Client: My target is a DUF3122 domain-containing protein from Comamonadaceae. The site combines greasy side chains that need covering with strand backbone that needs hydrogen-bond partners, all bordered by charged loops. How does a minibinder satisfy that mixture?

Target sequence: MANRAIRTLWALSLCVAGVMPAWAERLDDSASPRARVQATIEATGAAAGSPYVLATFRGVEYRLATGAYVGRRARISLVVPMLIDGLRSPAGLRLEWRGAGAFASGAAGPGERRVVWVGTVPAPWMVERLDLRMQLDLREWRATSLRALNVETYFEIEVMP

Starting 65-residue binder: MSSEERERLRIIFRFGPLRVEIEIETTIDDDDEVDYNVNVYVYNGDGDLIPYTELRIKSFRRDDD

The predicted pose of the binder on its target:
């Protein structure tokens, strides 16, 4: 049956186009302003037996491109990627944040995703300010190559039915 | 003959428009004493250095267990 062969080929094309997974997509934050940020960096924990670096960044402003989602009910999460090279355990990195607007405050370690917002996307841009606090346990970081390790946090959006 | 080990690790964190570079030099001597020297650089966008704290963390004795 030639129709079945044609439908099979179209089904493969439709499977590619018809697979609309309900997974999260990374939000473009490239329009975020280059405003001056207040940074405080200190070492703590030497008396507790672990060498910590604590870094606080006040006033980090994100401008998230949400134009593709306006009017859609969605969930936005902050993502801390899993580090495989150079990080001995997840305890070596913790990120905390405090939201000043619509985004919820929270905390996450490597490989974690935390919901910061749920609602109907109201505009083609969402502007959110966060105060960030990062903690590194220096004992949990080991060089595995001469290349720099890259750790990028970002927001993901997931459209809900 | 001292067998002092020196390791260097560079980590680049990105938080949206903020880039934070952390350079950690770890020195481990023959007695397993560990010294951390940490430099932190904070960049706002196109690599402009903004207020940053250059931080040196003095020696932490390594736990032998």
């Amino acid at each position: 049956m030639a129709n079945r062969a044609i439908r099979t080929l179209w089904a493969l094309s439709l499977c590619v186009a018809g697979v609309m997974p309900a997974w999260a997509e990374r939000l473009d934050d490239s329009a975020s302003p280059r405003a001056r940020v207040q940074a405080t960096i200190e070492a703590t924990g030497a008396a507790a037996g672990s060498p910590y670096v604590l870094a606080t960044f006040r006033g980090v402003e994100y401008r998230l491109a949400t134009g593709a989602y306006v009017g859609r009910r969605a969930r936005i999460s902050l993502v801390v990627p899993m580090l495989i090279d150079g990080l001995r355990s997840p305890a070596g990195l913790r990120l905390e944040w405090r939201g000043a607007g619509a985004f919820a405050s929270g905390a996450a370690g490597p490989g974690e995703r935390r919901v910061v917002w749920v609602g109907t996307v109201p505009a083609p841009w969402m502007v959110e300010r966060l105060d960030l606090r990062m903690q590194l346990d220096l004992r949990e970081w080991r060089a595995t190559s001469l290349r720099a390790l890259n750790v990028e946090t970002y927001f993901e959006i997931e459209v809900m039915p | 003959m001292s067998s002092e080990e020196r390791e260097r690790l560079r980590i680049i964190f990105r938080f949206g428009p903020l880039r934070v570079e952390i350079e950690i030099e770890t020195t481990i001597d023959d007695d397993d004493e560990v010294d951390y020297n940490v430099n932190v650089y904070v960049y706002n966008g196109d690599g402009d250095l903004i207020p940053y704290t250059e931080l040196r963390i003095k020696s932490f004795r390594r736990d032998d267990d």

Consultant: Every structure and outcome here is a model's prediction, not an experimental finding. Initially, the binder's first strand pairs with the backbone of target L149, V151 and T153, while binder F13 and F15 rest on a hydrophobic patch around target M134. Each step mutates the reference, meaning the best binder so far.

Client: What happens with P17W, V20L and V42Y?

Consultant: The calculation disfavors them, so the start remains the reference. The loop tryptophan spreads along target S32 to A35, and L20 adds target M134. However, Y42 leaves target F57 for A39, and binder F15 loses target L95 and M134. The added bulk may disturb existing hydrophobic packing.

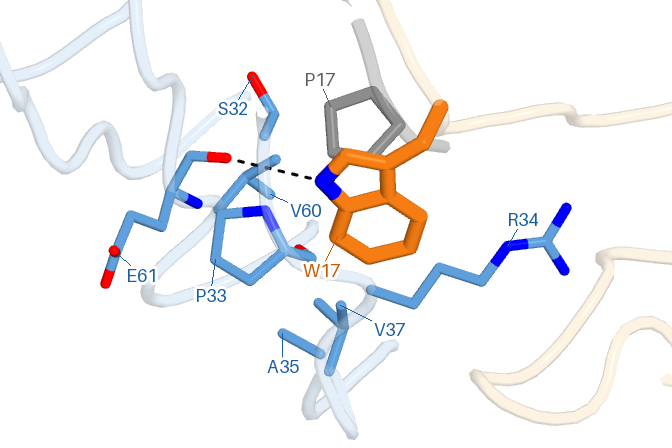
P17W beside target S32, P33 and R34, with the old side chain gray, the new one orange and target residues blue. Here and below, any dashes link polar atoms that lie close in one sampled model; the text counts only contacts that most of the models share.

Client: What about S3Q, L9Y, P17K and Y36W?

Consultant: This step is favored and becomes the reference. In a shifted pose, Y9 on the first strand hydrogen-bonds to the backbone of target W141, which leucine's side chain cannot do. K17 bonds to the backbone of target S30 and S32, where proline has no donor to offer. W36, on the third strand, keeps target P51 and L138 and adds G45 and R139. Q3 makes no lasting contact, and the other three may share the credit.

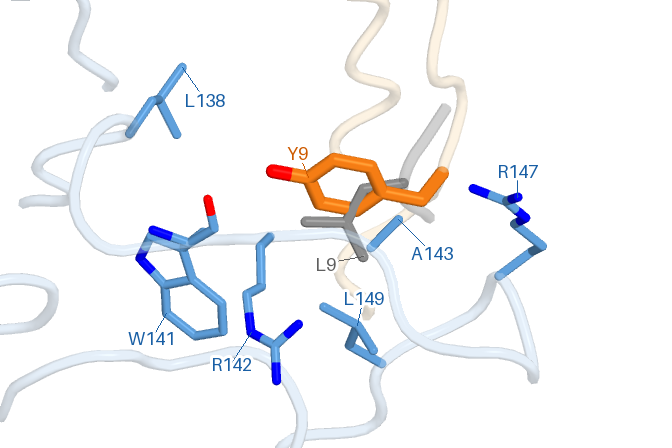
L9Y near target W141, R142 and A143.

Client: From there, how do M1N, R10K and T53E fare?

Consultant: They are disfavored. On the fourth strand, T53 has backbone hydrogen bonds to target A39 and I41, and glutamate loses both, perhaps because branched threonine suits a strand better. K10 preserves its backbone pairing and adds target A148, while position 1 stays off the interface.

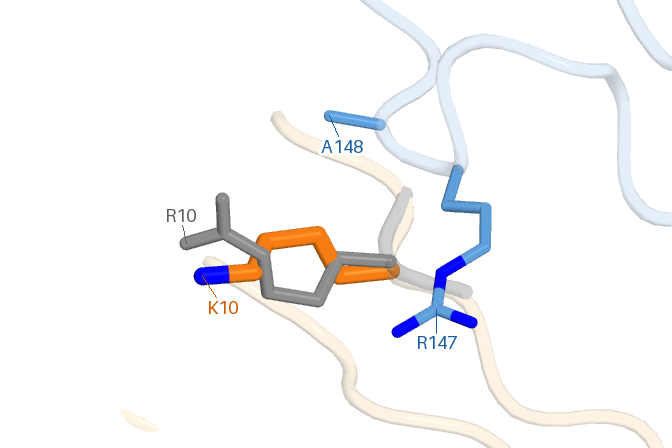
R10K beside target R147 and A148.

Client: And R10A, F13L and F15H?

Consultant: The calculation strongly disfavors this set. No reliable pose emerges, so only the old contacts can guide us. R10 pairs with the target backbone, and the phenylalanines cover target L93, L95, L132, M134 and L136. A smaller leucine and a polar histidine probably cover that greasy surface poorly.

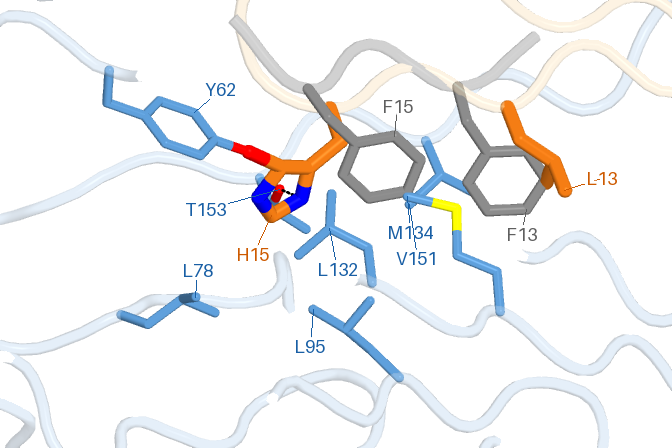
F15H and F13L with target L95, L132, M134 and V151.

Client: What comes of T53E, R56H, F60P and R61K?

Consultant: This combination is disfavored. The pose shifts, and E53 again loses threonine's backbone bonds, merely brushing target I41. P60 gains contact with target G49 and a backbone hydrogen bond to R139, while H56 and K61 have no steady partner. T53E looks suspect, though it has not appeared alone.

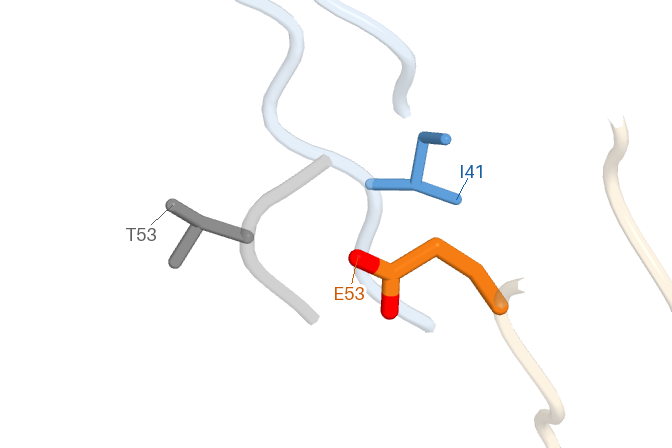
T53E near target I41, with the old binder laid onto the new pose.

Client: How about E33D, N44D and L55V?

Consultant: The calculation is essentially indifferent, and the reference stays. D44 adds a salt bridge to target R34 without an evident net gain. V55 retains leucine's contact with target T40 and its backbone bond to I41, so a shorter hydrophobic side chain seems adequate in this pose. Position 33 remains outside the interface.

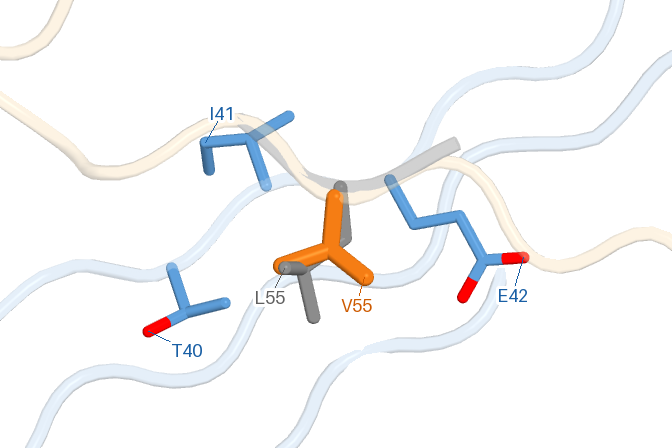
L55V alongside target T40, I41 and E42.

Client: What do W36Y, E54P and F60K do?

Consultant: They come out disfavored. Returning to tyrosine at 36 keeps target P51 and L138 but gives up G45 and R139. P54 loses a faint contact with target I41, and its missing amide hydrogen may unsettle the fourth strand. K60 only grazes target R139.

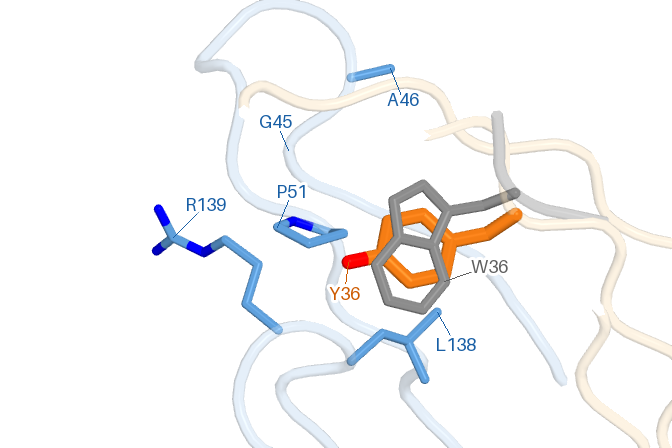
W36Y among target G45, P51, L138 and R139.

Client: Suppose the mutations are R10E, G16P, L55A and F60L.

Consultant: That step is heavily disfavored. Without a dependable pose, contacts cannot explain why. In the reference, R10 and L55 both pair with target backbone, G16 sits lightly against target D29, and F60 has no stable partner. Reversing a charge, stiffening the glycine loop or trimming the leucine could each contribute.

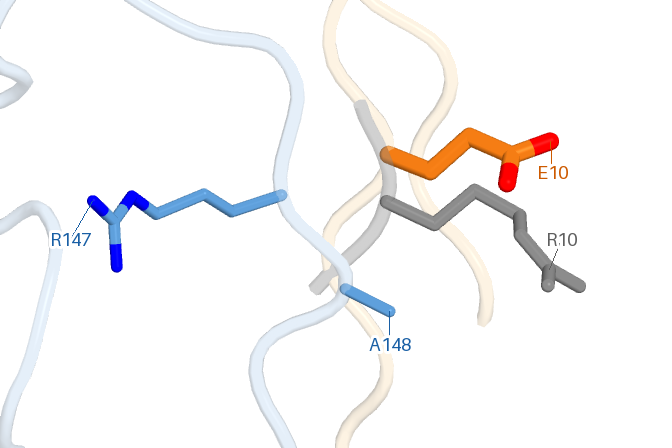
R10E with target R147 and A148.

Client: Where do K17N, L18F, N44Q and T53V land?

Consultant: They are strongly disfavored. N17 keeps the hydrogen bonds to target S30 and S32 but lacks lysine's contacts with P33 and R34. F18 trades target A35 for V37 and V60 as the pose shifts. Q44 loses its backbone pairing with target A35, and V53 with A39 and I41, which plausibly loosens that edge of the interface.

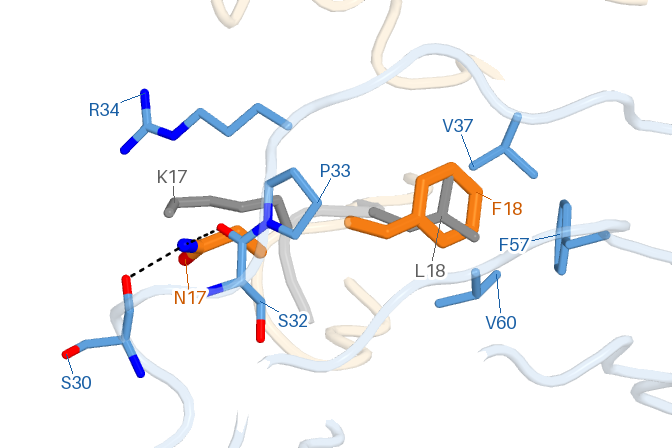
K17N and L18F near target S30, S32, V37 and F57.

Client: What about E7V, I12S, K17Y and Y52T?

Consultant: The calculation disfavors these by a wide margin. V7 still meets target A143, and S12 keeps its backbone pairing, although serine is a poorer strand former than isoleucine. Y17 exchanges the hydrogen bond to target S32 for one to R34, and T52 loses target A39. The pose also moves and sheds first-strand hydrogen bonds, so the cost may be spread out.

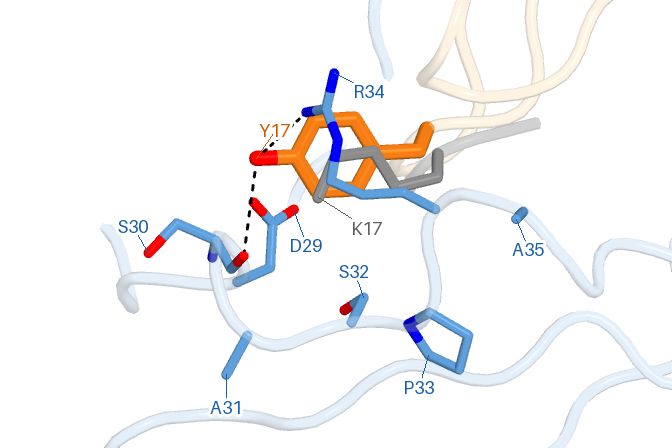
K17Y beside target S30, S32 and R34.

Client: And R14K, K17V, V20T and R61W?

Consultant: These are sharply disfavored too. K14 keeps backbone pairing but loses arginine's salt bridges to target D29 and E152; a broad guanidinium may span two acids more easily. V17 forfeits both loop hydrogen bonds, and T20 puts a polar side chain against target F57. In the shifted pose, W61 reaches target G49 and P51, evidently without making up the difference.

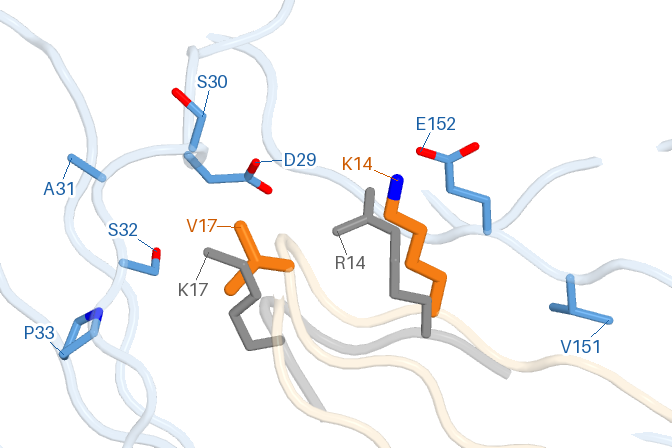
R14K and K17V with target D29, S30, S32 and E152.

Client: How do E7L, K17L and D46M compare?

Consultant: The calculation strongly disfavors them. L17 touches target S32 but makes neither of lysine's hydrogen bonds. M46 stays against target R34 without aspartate's salt bridge, and L7 loses target A143. This target loop appears to prefer polar partners to extra grease.

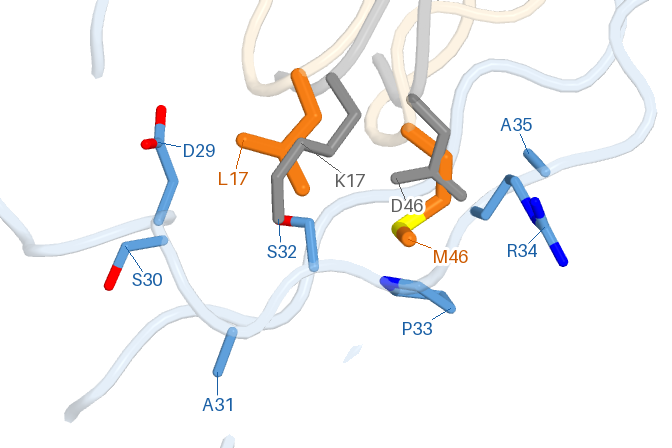
K17L and D46M near target S30, S32 and R34.

Client: What happens with R10K, P51K and F60P?

Consultant: The calculation favors this step, and all three enter the reference. K10 rests on target A148 and keeps its backbone bond to L149, though not to R147. Binder K51 settles against target A39, which the proline only skims. P60 meets target G49 and makes a backbone hydrogen bond to R139, where phenylalanine has no steady contact. R10K and F60P each appear in an earlier disfavored step alongside T53E, so their companions seem to matter, and none earns sole credit.

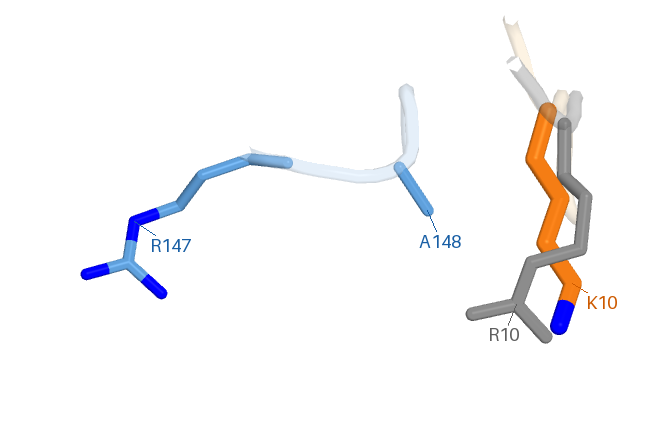
R10K next to target R147 and A148.

Client: On that reference, what about M1N, R8K and I24V?

Consultant: They are neither favored nor disfavored, and are not carried forward. V24 on the second strand covers target L138 as isoleucine does, K8 still only brushes target A143, and N1 stays clear. These changes leave the interface chemistry much as it is.

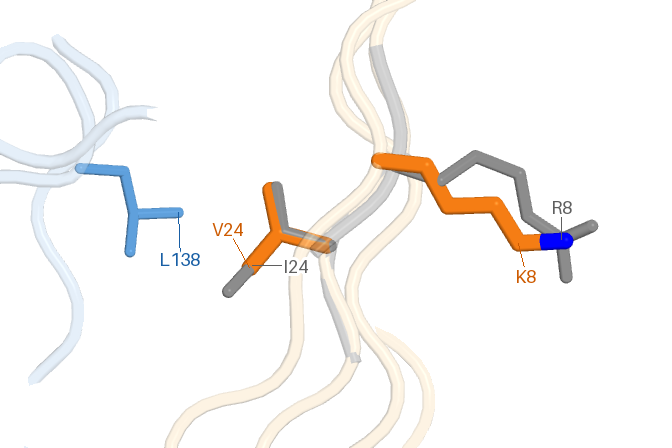
I24V and R8K, shown with target L138.

Client: What of F15H, G16E, D46N and L55K?

Consultant: This step is strongly disfavored. H15 hydrogen-bonds to target Y62 and T153 but leaves L95 and M134, while neighboring binder F13 loses target L93, L136 and W141. E16 brings a negative charge close to target D29. N46 still touches target R34, and K55 loses target E42 and V53. The new hydrogen bonds apparently cannot offset lost packing and charge repulsion.

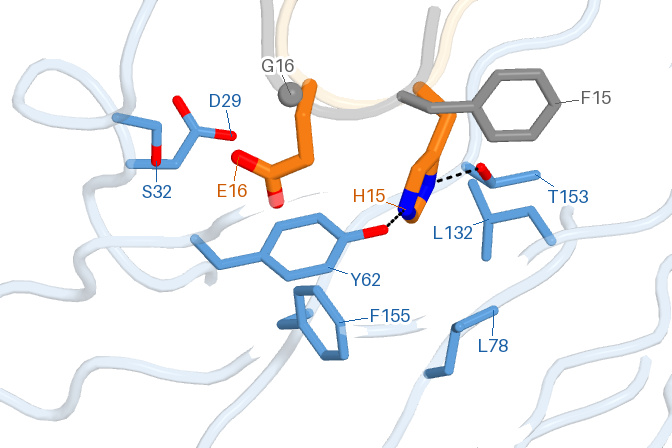
F15H and G16E among target D29, Y62, L132 and T153.

Client: And F13Y, F15H and L18R?

Consultant: The calculation heavily disfavors them. Y13 and H15 both hydrogen-bond to target T153, but Y13 abandons target L93, L136 and W141, and H15 abandons L95, L132 and M134. R18 loses target F57. The polar groups seem to find polar partners at the expense of covering the hydrophobic patch.

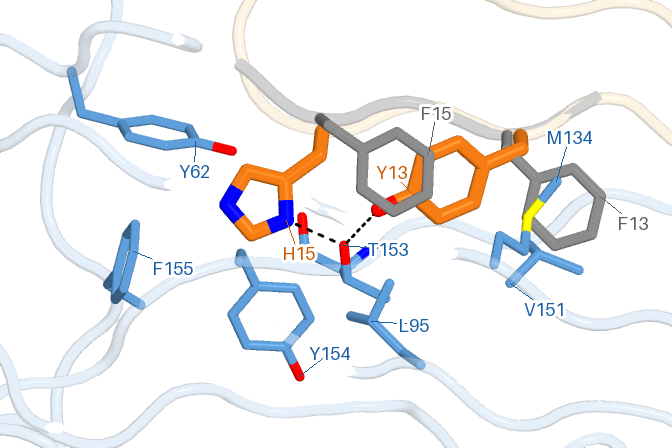
F15H and F13Y near target Y62, L95, M134 and T153.

Client: Which design is best overall?

Consultant: The one carrying S3Q, L9Y, P17K and Y36W, plus R10K, P51K and F60P. The calculation strongly favors it over the start, and its interface is predicted with confidence.

Final sequence: MSQEERERYKIIFRFGKLRVEIEIETTIDDDDEVDWNVNVYVYNGDGDLIKYTELRIKSPRRDDD

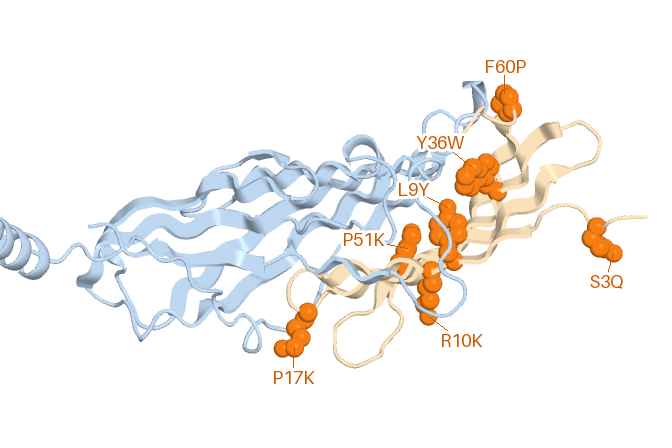
The whole final complex, with the target pale blue, the binder pale orange and side chains that differ from the start as orange spheres.

Client: So what does this target want from a binder?

Consultant: The predictions favor a first strand paired with target L149, V151 and T153, presenting phenylalanines at binder 13 and 15 to the hydrophobic patch. Nonpolar binder L18, V20 and V42 cover target F57. The aromatics Y9 and W36 engage the target loop around L138 and W141, and binder P60 adds a backbone bond there.

At the rim, they favor arginine at binder 14 for target D29 and E152, and lysine at 17, which both hydrogen-bonds to and lies along the target loop from S30 to R34. Threonine suits binder 53, and valine appears tolerated at 24 and, in the earlier pose, at 55.

Because the mutations come in groups, these preferences are inferences. On that basis, the predictions favor avoiding polar replacements at binder 13 and 15, glutamate at 16 or 53, proline at 16 or 54, and greasy or short substitutes for K17. Above all, they favor adding hydrogen bonds while keeping the central hydrophobic packing intact.